# Minibinder design against a Microbacteriaceae resolvase-like protein

The target is a resolvase-like protein from Microbacteriaceae, possibly a single domain of it. The starting binder is a helical miniprotein of 94 residues. All structures and outcomes here reflect how a computer model sees the interface, and none has been measured at the bench.

Target sequence: MTKRIGYYRLSREDSKSMSIESQKKALRAHDPKMPIFGDEGISGERNLTDPKSEWSTKVRPLFLEDPANTQIVVYTYDRIGRKKGKVLSEVEDITDAGGSIFVVREGRTYDDAEEAAQSIELTFRSLTDETYRVEVSKKTRRTLDYLAQNEVPLGRKPELTDADLAKIRVLRERGLGYTAIGIVMAKVQKKDGKVINRSAETIKRALSGEYESREAYERRSREMRQRMAARAVLGLEPVGAES

Starting binder: GIKKIIRKIKKKLKPKSKVMKKFFENLELLVDAAKSPAEFALYFELYAINQTDEVNENIDDPEELREILKEIGAVRKELIKRSREAGYKNLFSN

Predicted starting complex, target first:
């Protein structure tokens, strides 16, 4: 079972950073029950080493109790510290011990030091360069778009609408066999005007009472995409992994 | 029988659209599925109604749509006329 520890940081010199309340809100959205610690007023150059910081007195000792099963949760990498080199070293120590880091802004878990280092490099460059801030934002957007486009293994879209099912039932009640119903119900394709008969097997399945109409399928697909997109924004695993 | 009548109507009307070419093909298939000329007549009426609904829904060009609907109506008129001339009972309602 993965133990999670949230951490936030703010000093007066962080004039463009999220407020402590906003950081806490984002952290609690990831795991509402995890302990959250933070440092206010301590320099971001010293929070990792100051013996009075909550990083030193709370976060590090709790991580060291069970490193391989512990995840550190921060909004962005620069909430771990102000200096890139010190953040790189601390994150390498965490991942080398088997722990992981979840970065709320990215919606990603990092358990490999080299992948984390690449993201840390981008994060610190974006603090002083609008071009890099745009690149980080695009990467996050691209990840969310990918999940939304690829989230639903619902199978093949059914062709029959609710109206089609009703017509098929009426035709059967009037005594038509499956083949005749399939011909009567021939579809005119919108894209090219091609006319396609429906197979007797499709008609038989439609009359079984267990056929999922196109409208029902589209409703289920939309609901699934909405759940997957919401979970990706919150940094949760896809719906199929939840249990 | 009924298939000969359908083929004569096709030769007279000379359908050009994909919809109407398939329409005639399906009429012959409906003859095969029917156990009697009266059963075919029922199948034809239901098929013509459903195809009218399908083209209204799925053919966007108003001239193409109008021509298809006109042709379906012409086929019905020809079927009524020619089936009567061939000695079949009143198979279709007026």
């Amino acid at each position: 079972m993965t133990k999670r520890i949230g951490y936030y940081r703010l000093s007066r010199e962080d004039s463009k950073s999220m407020s402590i309340e906003s950081q806490k809100k984002a952290l609690r959205a990831h795991d509402p029950k995890m302990p959250i610690f933070g440092d206010e007023g301590i320099s971001g150059e010293r929070n990792l080493t100051d013996p009075k910081s909550e990083w030193s007195t709370k976060v590090r000792p709790l991580f060291l109790e069970d490193p391989a099963n512990t995840q550190i949760v921060v909004y962005t990498y620069d909430r771990i510290g102000r200096k890139k080199g010190k953040v790189l070293s601390e994150v390498e120590d965490i991942t080398d011990a088997g722990g992981s880091i979840f970065v709320v802004r990215e919606g990603r878990t990092y358990d490999d030091a080299e992948e984390a280092a690449q993201s840390i490099e981008l994060t610190f460059r974006s603090l002083t360069d609008e071009t890099y801030r745009v690149e980080v934002s695009k990467k996050t957007r691209r990840t969310l778009d990918y999940l939304a486009q690829n989230e639903v293994p619902l199978g093949r879209k059914p062709e029959l609408t609710d109206a089609d099912l009703a017509k098929i039932r009426v035709l059967r009640e009037r005594g038509l066999g499956y083949t005749a119903i399939g011909i009567v119900m021939a579809k005119v394709q919108k894209k090219d005007g091609k006319v396609i008969n429906r197979s007797a097997e499709t008609i038989k399945r439609a009359l079984s009472g267990e056929y999922e109409s196109r409208e029902a399928y589209e409703r289920r697909s939309r609901e699934m995409r909405q759940r997957m997109a919401a979970r990706a924004v919150l940094g949760l695993e896809p719906v199929g992994a939840e249990s | 029988g009924i298939k000969k009548i359908i083929r004569k109507i096709k030769k007279k009307l000379k359908p050009k659209s994909k919809v109407m070419k398939k329409f005639f093909e399906n009429l012959e298939l409906l003859v095969d599925a029917a156990k009697s000329p009266a059963e075919f007549a029922l199948y034809f009426e239901l098929y013509a109604i459903n195809q009218t609904d399908e083209v209204n829904e799925n053919i966007d060009d108003p001239e193409e749509l109008r021509e298809i609907l006109k042709e379906i109506g012409a086929v019905r008129k020809e079927l009524i006329k020619r089936s009567r001339e061939a000695g079949y009972k009143n198979l279709f309602s007026n």

The starting site includes a hydrophobic patch formed by target L171, L176, A180, I183, V184 and M185, and an adjoining stretch with A186, V188, K190, V195 and N197. The binder covers these with helices 2 and 3 and the following loop. Each design is made from the incumbent, the best so far, and compared with it. Swaps always refer to binder residues.

Design 1. V19A makes the modelled interaction weaker. In helix 2, valine rests against target V195, whereas alanine only grazes G193 and V195, and the binder shifts. The smaller side chain probably leaves too little nonpolar surface to hold this edge.

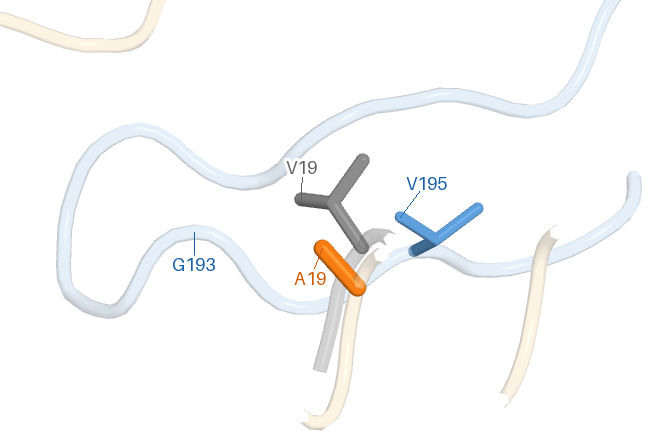
V19A near target G193 and V195, with the old binder laid onto the new pose, the old side chain gray, the new one orange and target residues blue. Each close-up shows one of several predicted models, with close polar atoms joined by dashes; the text goes by what most predictions agree on, which may be fewer bonds.

Design 2. Q51M is expected to enhance affinity and becomes the incumbent. This helix 3 position trades a hydrogen bond to the target A186 backbone for contact with V195. Binder N50 now bonds to A186, and binder E54 meets target K187. Methionine seems to add hydrophobic contact while a neighbor takes over the polar role.

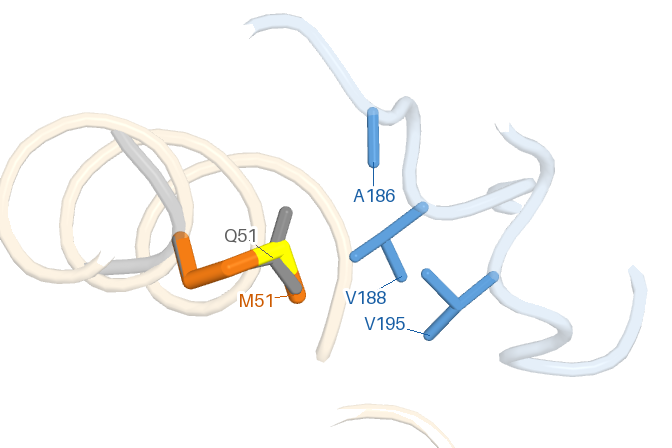
Q51M with target A186, V188 and V195, the old binder laid onto the new pose.

Design 3. K18L with Y47W sharply reduces predicted affinity, leaving no reliable pose. In the incumbent, K18 of helix 2 hydrogen-bonds to the target D192 backbone, and Y47 of helix 3 lies against I183 and V184. Leucine cannot make that bond and tryptophan may be too bulky, but their effects cannot be separated.

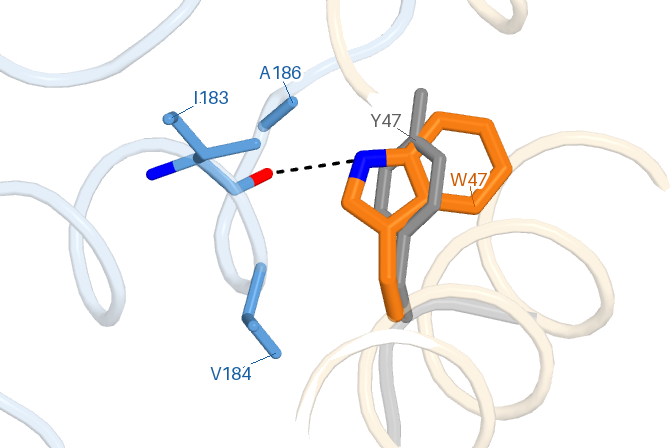
Y47W with target I183, V184 and A186.

Design 4. With N58L, the modelled interaction gets much weaker and the binder's placement becomes uncertain. Asparagine, at the end of helix 3, touches target V188 and K190 and hydrogen-bonds to the V188 backbone. Leucine is similar in size but lacks the amide, suggesting that polar bonding matters here.

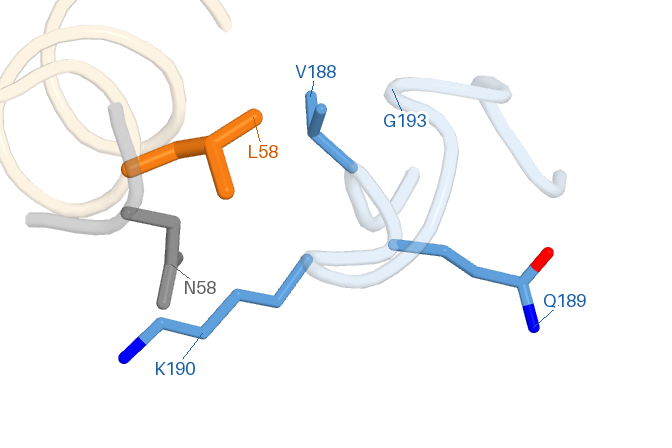
N58L with target V188, Q189, K190 and G193.

Design 5. N56Q is expected to reduce affinity greatly. Neither side chain has a consistent target contact at this helix 3 position. The bond from binder K18 to target D192 disappears elsewhere, but the local contacts do not explain so large a drop.

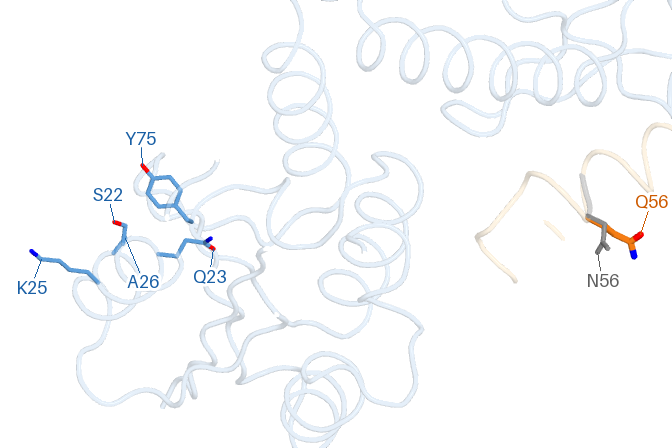
N56Q with target S22, Q23, K25, A26 and Y75.

Design 6. I49M with G73S strengthens the modelled interaction, and both are carried forward. Neither position had a steady contact before. Now M49 in helix 3 lies along target R105 and E106, while S73 in helix 4 touches G107 and hydrogen-bonds to its backbone. Binder N56 also reaches target A26, and binder D60 forms a salt bridge with K25. The broader footprint probably helps, though neither swap can take sole credit.

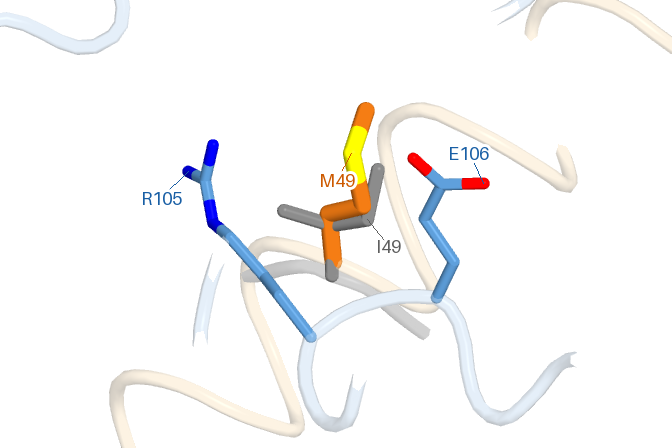
I49M with target R105 and E106.

Design 7. N56V raises predicted affinity and gives a new incumbent. Asparagine had been hydrogen-bonding to the backbone of target S22 and A26. Valine instead nestles among M18, S22 and A26, keeping the main-chain bond to K25, and binder L46 gains contact with target V184. Together with N56Q, this suggests a spot suited to a compact, nonpolar side chain.

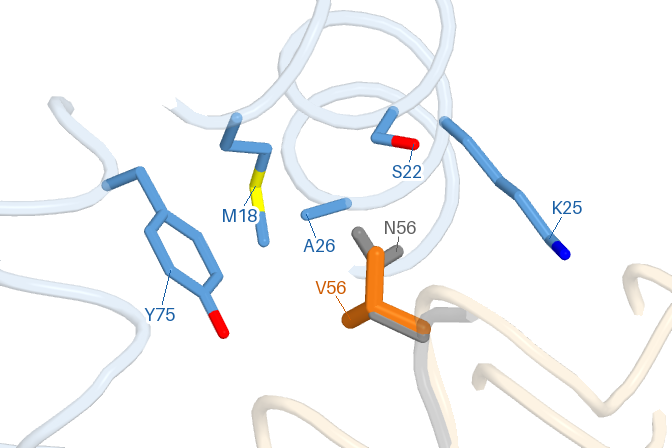
N56V with target M18, S22, K25, A26 and Y75.

Design 8. After I72R, the modelled interaction is weaker. Isoleucine in helix 4 had no stable contact, and arginine adds a hydrogen bond to the target V104 backbone. However, the binder moves: its V19 and K22 leave target V195, and its N26 loses the bond to N197. The new bond apparently fails to repay these helix 2 losses.

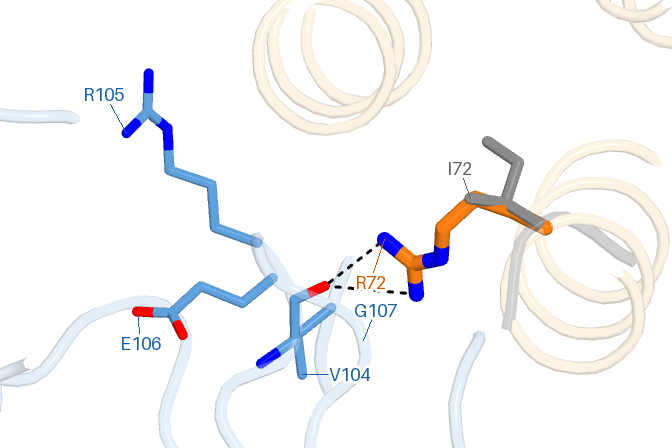
I72R with target V104, R105, E106 and G107, the old binder laid onto the new pose.

Design 9. M51F is expected to cut affinity steeply. Phenylalanine still touches target V195, and binder D53 gains a salt bridge with K167, but binder L46 loses V184 and binder N50 loses its bond to A186. A rigid ring may unsettle neighbors that flexible methionine accommodates.

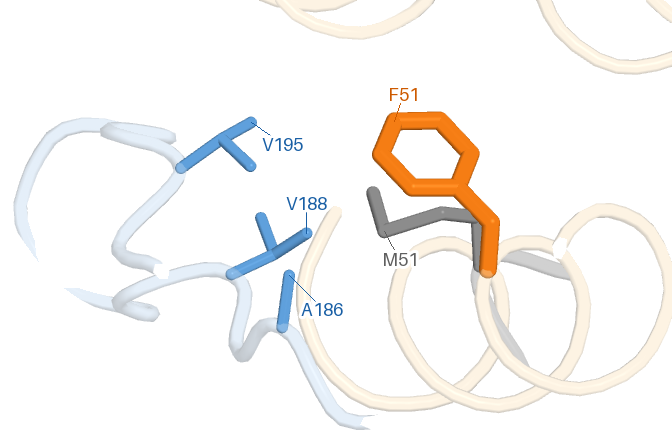
M51F with target A186, V188 and V195.

Design 10. D60E leaves predicted affinity about the same, and the incumbent stays. Aspartate, in the loop after helix 3, forms salt bridges with target K25 and K190, which glutamate only brushes. Binder M51 gains contact with target V188. Either that compensates, or the salt bridges contribute little.

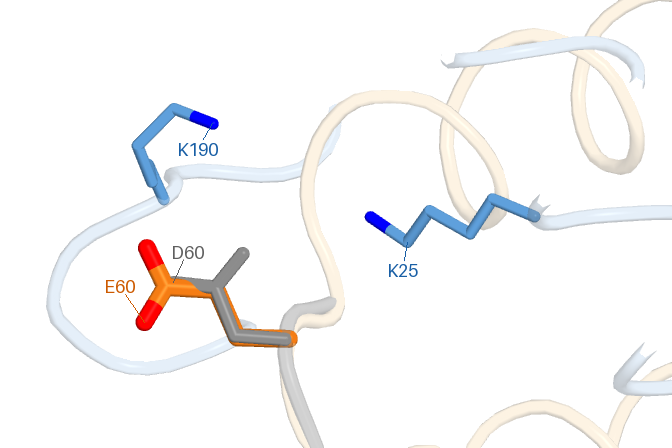
D60E with target K25 and K190.

Design 11. D53M weakens the modelled interaction drastically, and no dependable pose emerges. In the incumbent, this helix 3 aspartate forms a salt bridge with target R105 and hydrogen-bonds to Y75 through both side chain and backbone. Methionine removes the carboxylate that probably anchors this region.

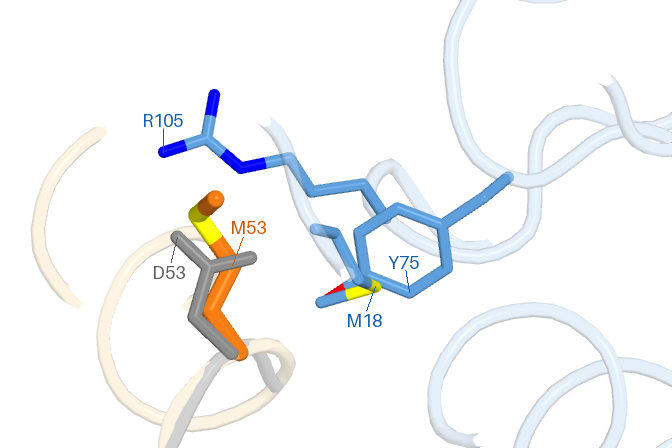
D53M with target M18, Y75 and R105, the variant laid onto the earlier design's pose.

Design 12. L29M makes essentially no difference to predicted affinity and is not kept. Both side chains reach from helix 2 to target I183, so either hydrophobic shape seems adequate.

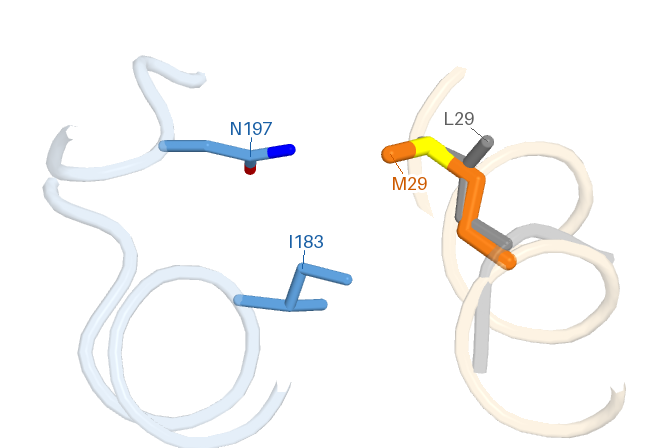
L29M with target I183 and N197.

Design 13. M49V is expected to reduce affinity. Both residues touch target R105, so the contacts offer no clear explanation. Valine may cover less of the arginine's aliphatic stem, and its branched shape is generally less favorable in a helix.

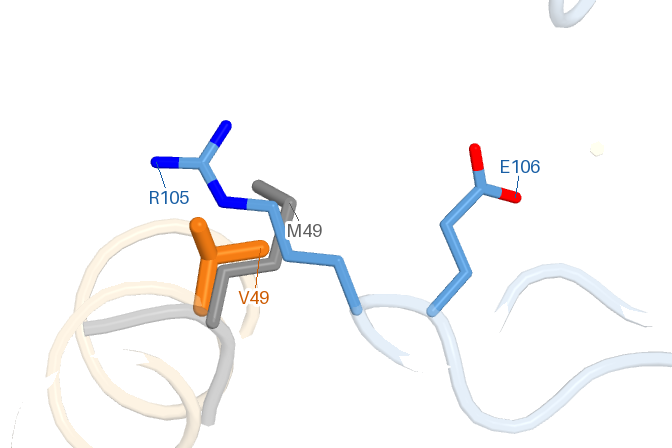
M49V with target R105 and E106.

Design 14. R76Q yields a weaker modelled interaction. In helix 4, arginine lies against target R108 despite their like charges. Glutamine keeps the contact without the repulsion, and the backbone of binder F92 bonds to R108, but binder L46 loses target V184. That loss may outweigh any electrostatic relief.

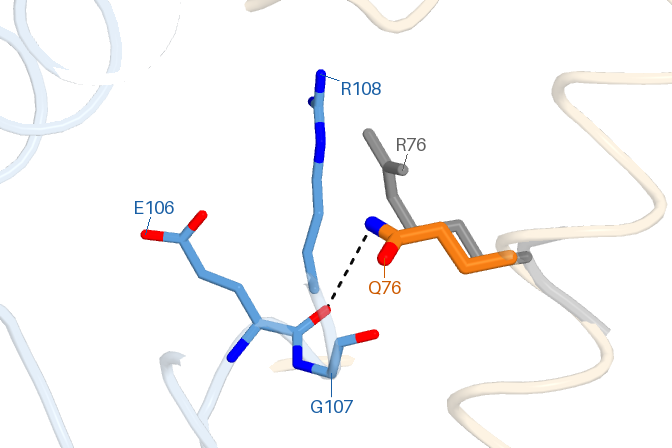
R76Q with target E106, G107 and R108.

Design 15. K22M is expected to enhance affinity and becomes the incumbent. Lysine and methionine both meet target V195 from helix 2. The likely benefit is chemical: an uncharged side chain of similar reach is easier to bury beside valine.

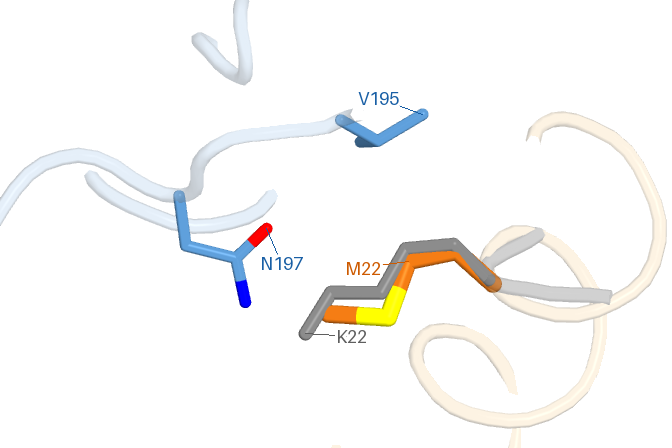
K22M with target V195 and N197.

Design 16. K18N with R76W makes the modelled interaction far weaker. Asparagine loses lysine's bond to the target D192 backbone and only skims G193, K194 and V195. Tryptophan touches E106 as well as R108, but binder L46 again loses target V184, as with R76Q. Either swap or both could be responsible.

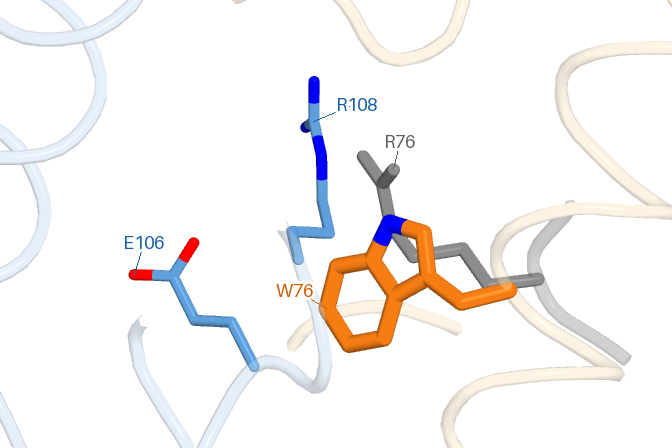
R76W with target E106 and R108.

Design 17. E54W brings a large fall in predicted affinity. Glutamate in helix 3 lies against target K187 and V188 and hydrogen-bonds to the V188 backbone, while tryptophan finds no lasting contact. The binder shifts, its K18 losing target D192 and its V19 and M22 losing V195. The bulky ring probably cannot fit where glutamate did.

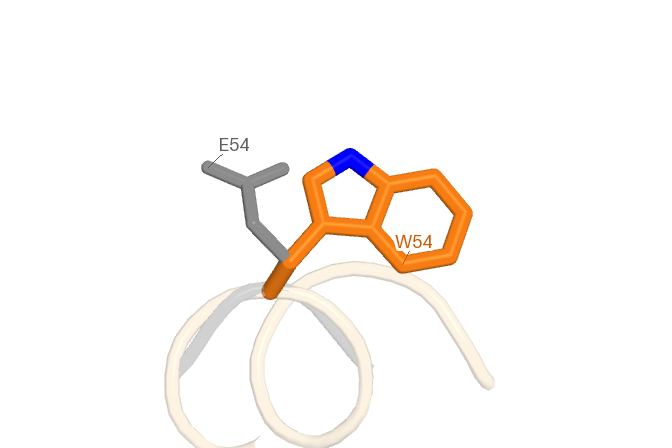
E54W with the old binder laid onto the new pose and no target residue close enough to be drawn.

The best overall is design 15, carrying K22M, I49M, Q51M, N56V and G73S. Its interface is modelled with confidence, and its predicted interaction is far stronger than the starting binder's.

Final binder: GIKKIIRKIKKKLKPKSKVMKMFFENLELLVDAAKSPAEFALYFELYAMNMTDEVVENIDDPEELREILKEISAVRKELIKRSREAGYKNLFSN

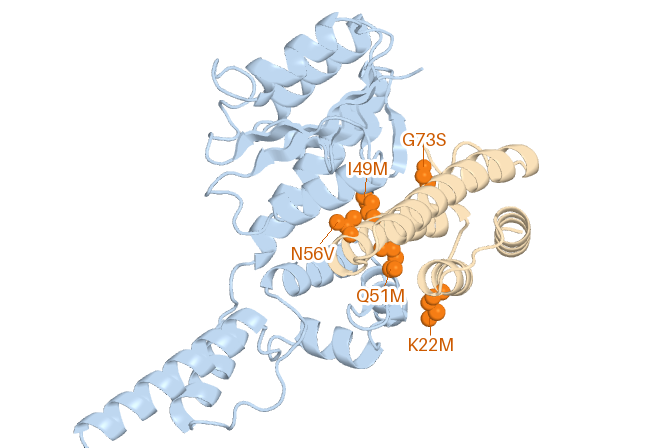
The whole final complex, with the target pale blue, the binder pale orange and side chains that differ from the start as orange spheres.

The predictions favor nonpolar contact with target V195, from valine at binder position 19 and methionine at 22 and 51. Binder L29, L30, Y43, L46 and Y47 cover the hydrophobic patch around target L176, I183 and V184, with methionine equally acceptable at 29. Across the interface, compact valine suits position 56 beside target M18, S22 and A26, and methionine is preferred to valine at 49 beside R105.

The polar positions to preserve are binder D53, facing target Y75 and R105, and E54 and N58, bonded to the V188 backbone. Binder K18, N50 and S73 also bond to target backbone, though none is tested alone. Position 60 accepts either acidic residue, and arginine is favored over glutamine at 76 despite the nearby positive charge.

The predictions argue against bulky rings at 51 and 54, hydrophobic replacements for D53 or N58, alanine at 19, glutamine at 56, and arginine at 72, where a new bond comes at the cost of established contacts.